The target is methylmalonic aciduria and homocystinuria type D protein from Mamiellales, or possibly one domain of it.

Target sequence: MEYSVHTCPKRHKSEAEAMFPGLDVDDLLIIPTCQRTRIDLVQTGEDADIEKDLCLERYVAFAKRVTDRLMADGHWADYIDPCSGLSMVNKDSQQIYGEVDALVTLLNYQTINTGCCKIALHPTWGSAMYPASIFTKAPVTALQRAVQVTEAEIREHDPAA

Starting minibinder: NLPKKRKYIIEQDGKKLEYKALNVVEAYEYFRDNGFDDAFEVTVTLDDDDDDEFRVYGVKFER

Folding the sequences together gives this model.
């Protein structure tokens, strides 16, 4: 799993405010996560569905633990359901998060149209990428600790991972 | 077809490096190859607009 921690660019602030009504986004941290997939997710069928479900399970296990820990320490945090585009913790909005446009803004990834939708291309994995995003107002150091503890916990429960 | 390159800036202990890159992965690979390891604060300028910039912290990328 790849990830990076970003402050919110001016051009992304209105989308963050729409996702989290009433939130002060000036100190918001955005954490896009990217998983390499075994097959190209532009494909459809059972193998693509199984791969998406595995990526979703890994992401939710990571994102829920990170955000639960940050919230237990008194920090605002949330994460996006990549299936629906809806926030998982804060239920005050029906706004769907534009994950692909966020990857363009934050990571400057190339996009392609597949006829029915737009997808982002990872620079080395291409379309074999599963993206999902985490949000927090925690300080960078608190976030780094939460991530480190979470990665250690996941490795301990699944030592083959 | 390709997005416009962005300016990435890293500064540590009196060393400063600027690089125009297509994406954050290219920029971090360049910085690593030029004496900067992961976990540094990097400034990114959007569309050559110094007024719309943001920070990148704590990165984990695969080669």
């Amino acid at each position: 799993m790849e990830y990076s921690v970003h402050t919110c660019p001016k051009r992304h602030k209105s989308e963050a405010e729409a996702m989290f009504p009433g939130l002060d986004v000036d100190d918001l941290l955005i954490i896009p996560t990217c998983q390499r997939t075994r097959i190209d997710l532009v494909q459809t069928g059972e193998d693509a569905d199984i791969e998406k479900d595995l990526c979703l399970e890994r992401y939710v296990a990571f994102a829920k633990r990170v955000t639960d820990r940050l919230m237990a320490d008194g920090h605002w945090a949330d994460y996006i359901d990549p299936c629906s585009g809806l926030s998982m913790v804060n239920k005050d909005s029906q706004q769907i998060y534009g994950e692909v446009d966020a990857l363009v803004t934050l990571l400057n990834y190339q996009t392609i149209n597949t006829g029915c939708c737009k997808i982002a291309l990872h620079p080395t994995w291409g379309s074999a990428m599963y993206p999902a995003s985490i949000f927090t107002k925690a300080p960078v150091t608190a976030l780094q600790r939460a991530v480190q503890v979470t990665e250690a916990e996941i490795r301990e429960h699944d030592p083959a991972a | 077809n390709l997005p416009k390159k962005r300016k990435y800036i890293i500064e540590q202990d009196g060393k400063k490096l600027e690089y125009k890159a297509l994406n954050v992965v290219e920029a971090y690979e360049y910085f690593r190859d030029n004496g900067f390891d992961d976990a540094f604060e990097v400034t990114v300028t959007l569309d050559d607009d110094d007024d719309d910039e943001f920070r990148v912290y704590g990165v984990k990328f695969e080669r």

Nothing here was measured in a lab: every structure and every effect on binding is a computed prediction.

The first trial made K4L and Y8F, and predicted binding was essentially unchanged. Binder residue 4 hydrogen-bonded to the target's Asn108 through its backbone, which leucine did as well as lysine. Residue 8 had no lasting contact either way. The starting sequence remained the best design so far.

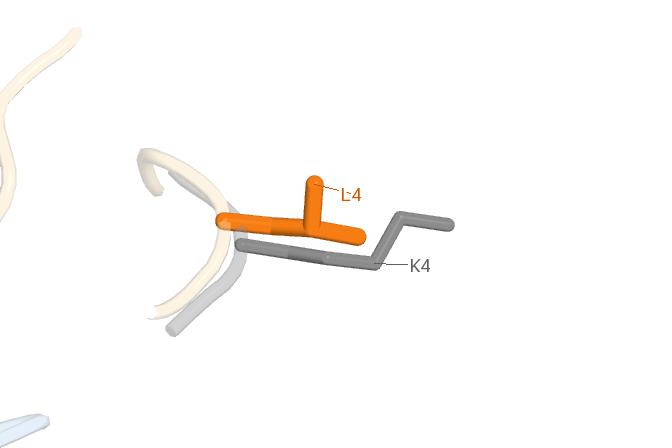
K4L, with no target residue near enough to draw; close-ups show the old side chain in gray, the new in orange and target residues in blue. The close-ups each come from a single predicted structure, whose polar contacts are dashed; some don't hold up in repeat predictions, and the text doesn't count them.

Trial 2 combined P3Y, D52W and F54I, which were predicted to impair binding severely. The binder's Asp52 had formed a salt bridge with the target's Arg11 and a hydrogen bond to the backbone of Lys10. Tryptophan, bulky and uncharged, merely leaned against Arg11. Ile54 lost touch with the target's Thr7, and Tyr3 with its Asn108. The missing charge pair is a plausible cause, but the changes could not be separated.

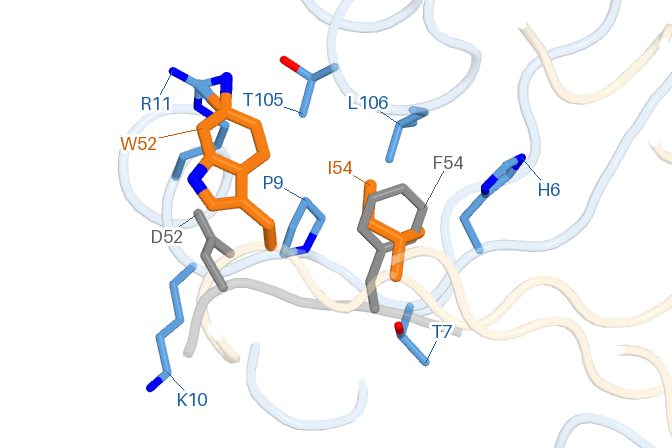
F54I and D52W near the target's His6, Pro9, Lys10, Arg11 and Leu106.

With F54R, R55M and F61H in trial 3, predicted binding was much weaker. The binder's Phe54 had nestled among the target's His6, Thr7, Pro9 and Leu106. Arginine kept those neighbors and added hydrogen bonds, but a charge may be costly in this partly hydrophobic spot. Met55 preserved the backbone pairing with the target's Thr7, and His61 hydrogen-bonded to its Glu2.

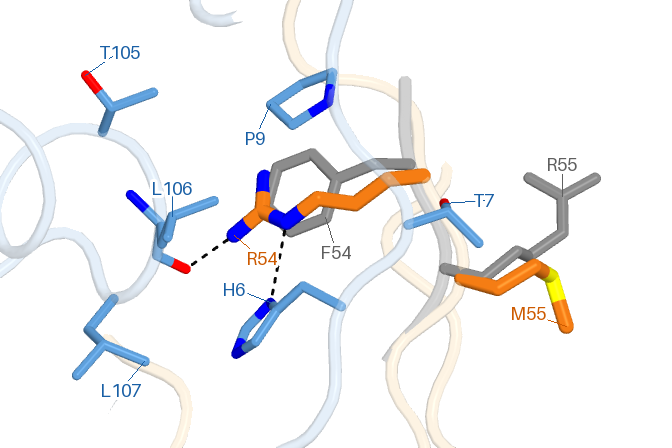
F54R and R55M beside the target's His6, Thr7, Pro9 and Leu106.

Trial 4 tried R6K, D52E and F61V, and predicted binding fell sharply. The binder's Arg6 had hydrogen-bonded to the target's Asn108 and to the backbone of Val104 and Thr105. Lysine, lacking arginine's broad fan of hydrogen-bond donors, only rested against Asn108. Glu52 kept its negative charge but lost the salt bridge to the target's Arg11, while Val61 still touched Glu2.

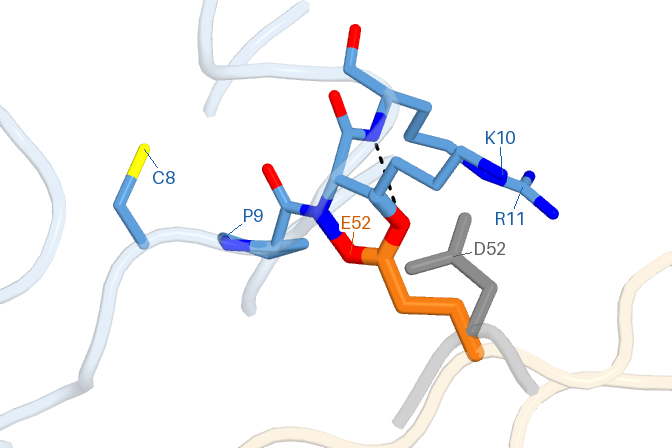
D52E next to the target's Pro9, Lys10 and Arg11.

R6K and Y8E, in trial 5, were predicted to impair binding greatly. The binder could not be placed reliably on the target, so no contacts could be read to explain the drop.

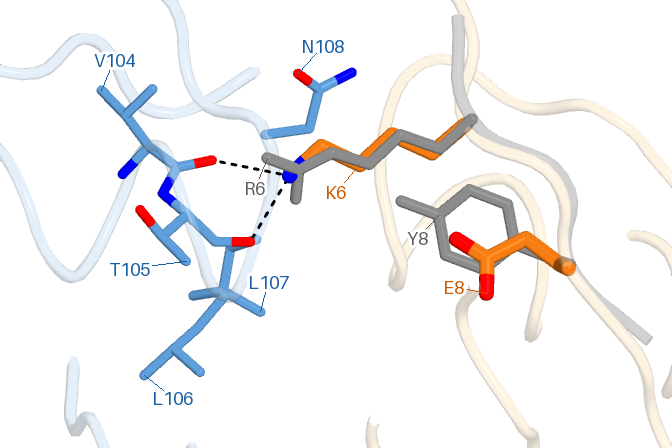
R6K and Y8E, with the target's Val104 through Asn108.

Trial 6 brought R6K, V24W and L46R, and predicted binding was weaker. Lys6 again lacked the arginine's hydrogen bonds. The binder's Leu46 had lain against the target's Pro9 and Arg11, whereas Arg46 left the proline and set one positive charge beside another. Trp24 gained contact with the target's Ser4 and Leu107, apparently too little to compensate.

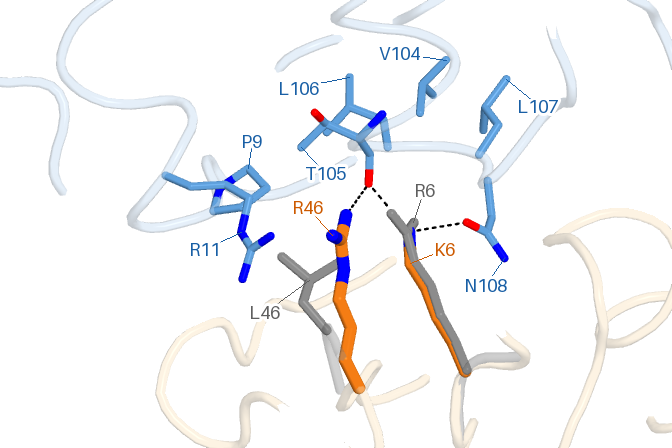
R6K and L46R near the target's Pro9, Arg11, Thr105 and Asn108.

In trial 7, P3Y, V24M and R55V left predicted binding about level. Val55 gave up side-chain packing with the target's Thr7 but kept the backbone hydrogen bonds, suggesting that the packing was dispensable. Met24 reached the target's Leu107, and Tyr3 touched Gln110 but not Asn108. Since P3Y was tolerated here, it was probably not the main problem in trial 2.

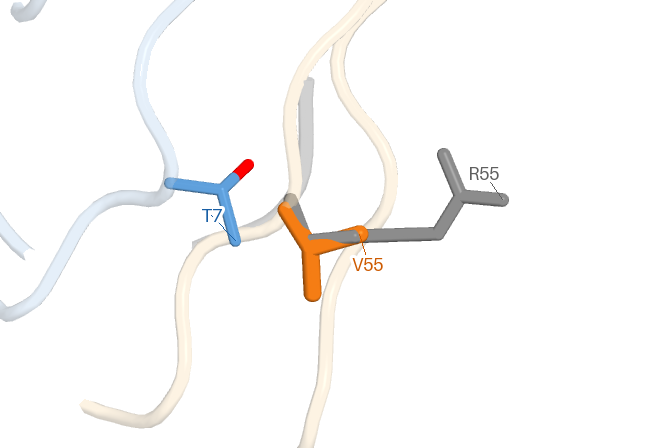
R55V alongside the target's Thr7.

Trial 8 made D51Q, R55H and E62K, giving weaker predicted binding. His55 preserved the contacts with the target's Thr7, but Gln51 lost a backbone hydrogen bond to its Lys10. The binder's Glu62 had lain against the target's Glu2 and Trp125 despite sharing Glu2's charge. Lysine looked a better match on paper, yet it made no stable contact.

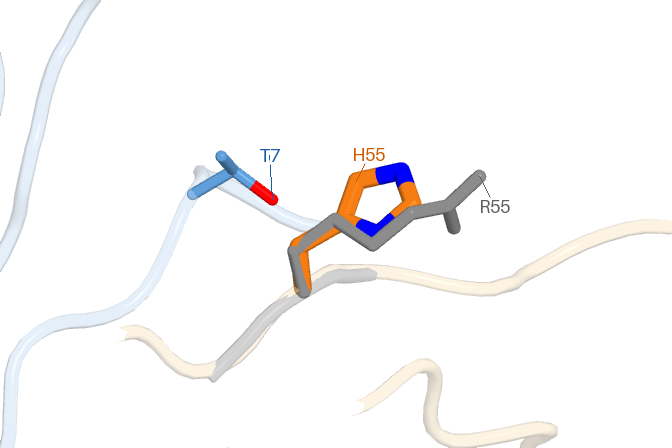
R55H alongside the target's Thr7.

R6L, V56A and Y57I, in trial 9, were predicted to impair binding heavily. Leucine's side chain could not replace the hydrogen bonds of the binder's Arg6. Ala56 hardly reached the target's His6, which valine had covered, and Ile57 stayed with Val5 and Val140 but lost Thr7. Each change removed something, so the losses may have added up.

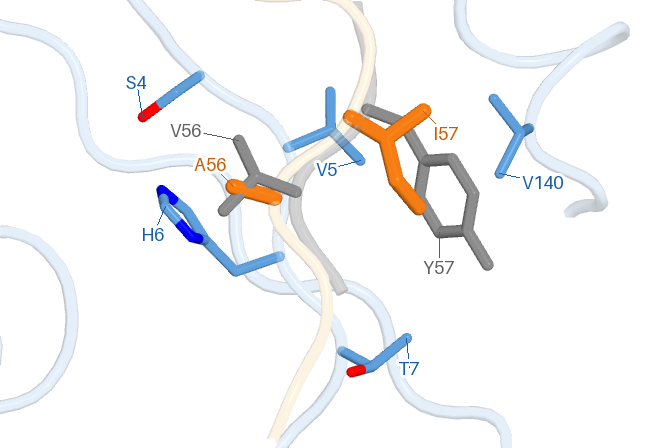
Y57I and V56A facing the target's Val5, His6, Thr7 and Val140.

Trial 10 combined N1H, R6S and L46Y, and predicted binding held roughly steady. His1 made no lasting contact, and Ser6 only grazed the target's Asn108. Tyr46, however, kept leucine's contacts with the target's Pro9 and Arg11 and also hydrogen-bonded to the backbone of Thr105, a former partner of the binder's Arg6. The tyrosine may have filled in for the arginine, which would explain why its removal was tolerated here.

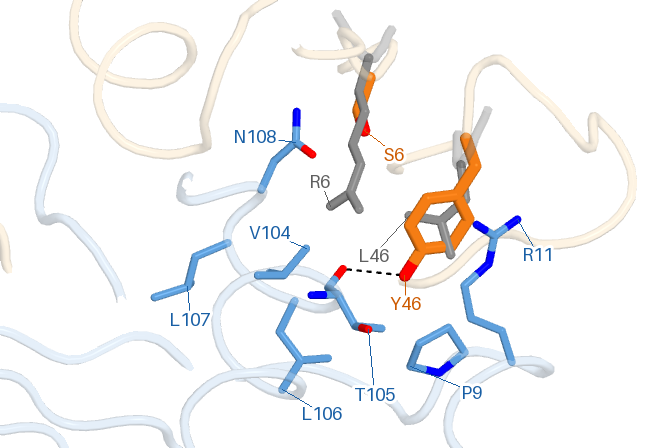
L46Y and R6S around the target's Pro9, Arg11, Thr105 and Asn108.

Predicted binding was far weaker with R6K, Y57Q and E62Q in trial 11. The binder shifted on the target, and none of the new side chains found a consistent partner. Its Tyr57 had paired with the target's Val5 and covered Thr7 and Val140, a largely hydrophobic surface that may suit glutamine poorly. The starting sequence was still the best design so far.

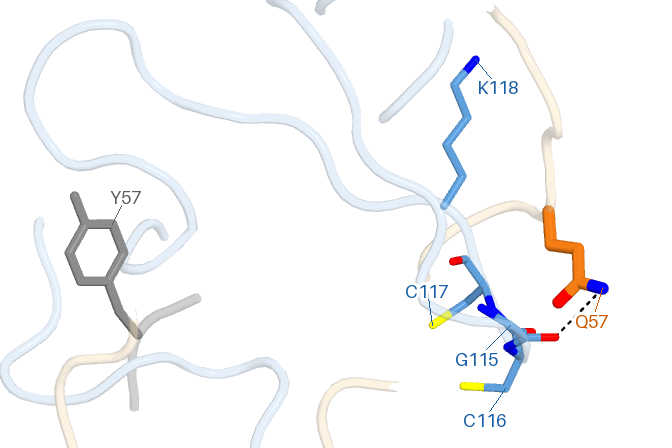
Y57Q near the target's Gly115 through Lys118, with the earlier binder overlaid on the new pose.

Trial 12 paired Y8F with G58I, and predicted binding was stronger. The binder's Gly58, having no side chain, had only brushed the target. Isoleucine settled against the target's Tyr3, Val5, Val140 and Gln144 and added backbone pairing with Val5. Branched and hydrophobic, it suits both a strand and these neighbors. Phe8 again made no lasting contact, as in trial 1, so G58I was the likelier source of the gain. Both changes were carried into the new best design so far.

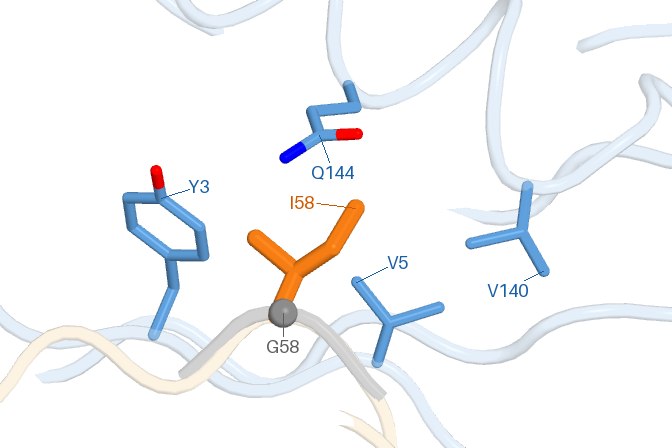
G58I among the target's Tyr3, Val5, Val140 and Gln144.

In trial 13, R55Y and K60F were predicted to impair binding drastically. Tyr55 kept the contacts with the target's Thr7. The binder's Lys60, though, had paired its backbone with the target's Tyr3 and formed a salt bridge with Glu151. Phenylalanine lost both and lay against Glu2 instead, which suggests that the lysine helped pin this end of the strand.

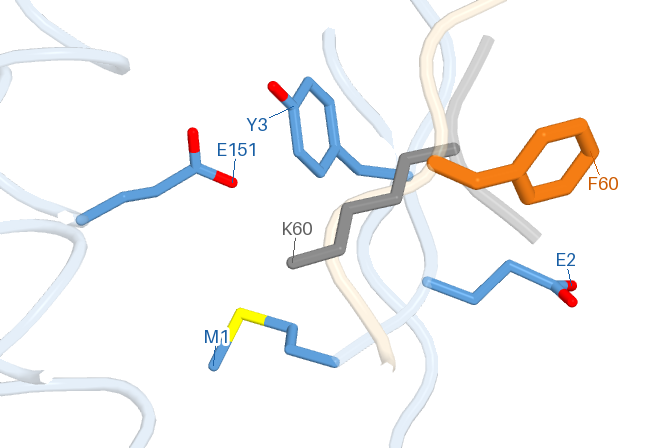
K60F near the target's Glu2, Tyr3 and Glu151.

V24L, V25K and R55K, in trial 14, were predicted to improve binding. Leu24 made a hydrophobic contact with the target's Leu107, which valine had scarcely reached. Lys25 skimmed the target's Thr124, and Lys55 retained the backbone bonds to Thr7. Elsewhere, the binder's Asn23 met the target's Pro123, and the backbone of its Arg63 bonded to Trp125. No one change could be credited, and all three joined the best design so far.

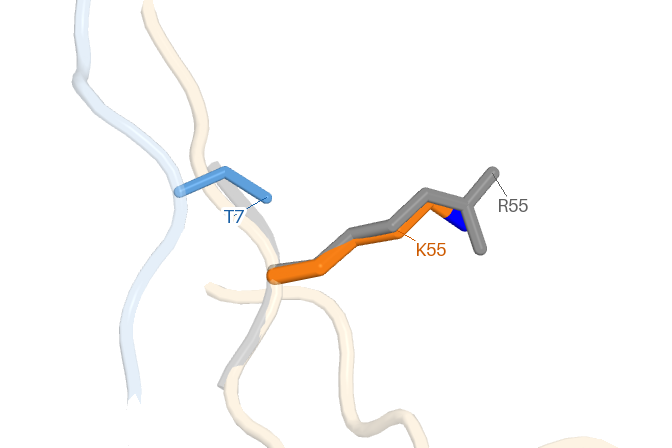
R55K alongside the target's Thr7.

Trial 15 made D50G and F54N, and predicted binding weakened. Binder residue 50 had no stable contact before or after. Asn54 gained hydrogen bonds to the target's His6 and Thr7 but lost Leu106. As in trial 3, polar bonds seemed a poor trade for the phenylalanine ring, though glycine may also have loosened the loop.

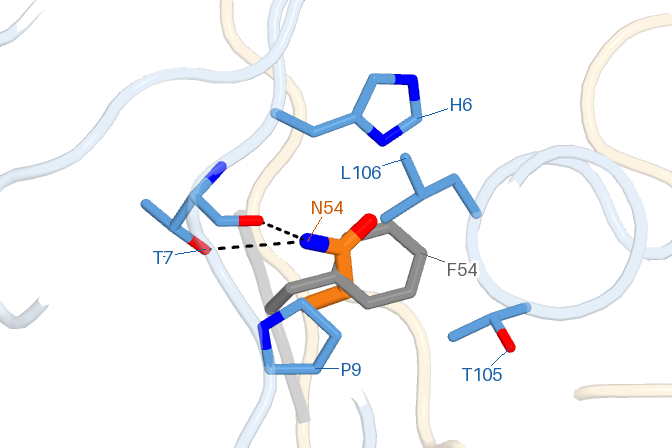
F54N beside the target's His6, Thr7, Pro9 and Leu106.

With N1F, Y57F and I58T in trial 16, predicted binding was much weaker. Phe1 lost a backbone hydrogen bond to the target's Gln110, while Phe57 kept tyrosine's contacts. Thr58 hydrogen-bonded to the target's Gln144 but no longer reached Val140. Together with trial 12, this suggested that position 58 benefits from hydrophobic bulk.

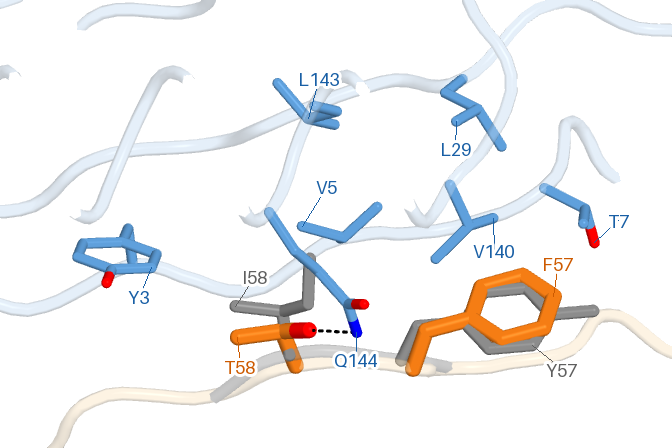
Y57F and I58T facing the target's Val5, Thr7, Val140 and Gln144.

The best design overall came from trial 14 and carried Y8F, V24L, V25K, R55K and G58I. Its predicted binding was far stronger than the starting design's, and its interface was modelled with confidence.

Final sequence: NLPKKRKFIIEQDGKKLEYKALNLKEAYEYFRDNGFDDAFEVTVTLDDDDDDEFKVYIVKFER

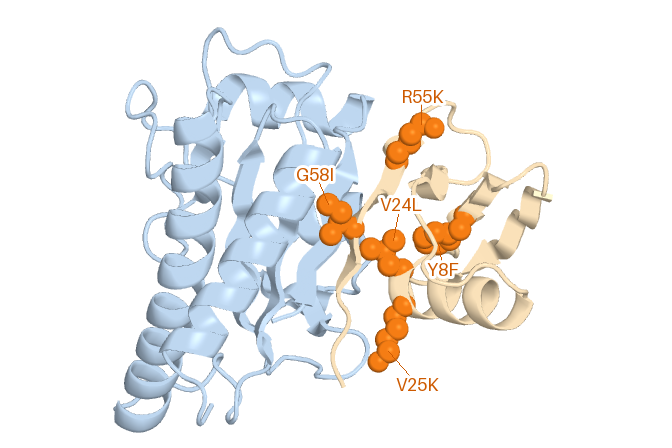
The final complex, with the target in pale blue, the binder in pale orange and the changed side chains as orange spheres.

For this target, the predictions favor a binder strand that pairs its backbone with the target's Tyr3, Val5 and Thr7. Along that strand, they favor the binder's Phe54 against Pro9 and Leu106, Val56 against His6, an aromatic ring at 57 and isoleucine at 58 against Val5 and Val140. Binder position 55 works mainly through its backbone and accepted valine or lysine, while leucine at 24 adds hydrophobic contact with the target's Leu107.

Around this core, the predictions favor matched charges: the binder's Asp47 and Asp52 with the target's Arg11, and its Lys60 with the target's Glu151. They also favor a hydrogen-bond donor for the target's backbone near Thr105, supplied by the binder's Arg6 or perhaps a tyrosine at 46.

Most of this evidence came from grouped changes, but the predictions argue against polar side chains at binder positions 54, 57 and 58, lysine in place of Arg6, a positive charge at 46, and giving up the salt bridges at 52 or 60.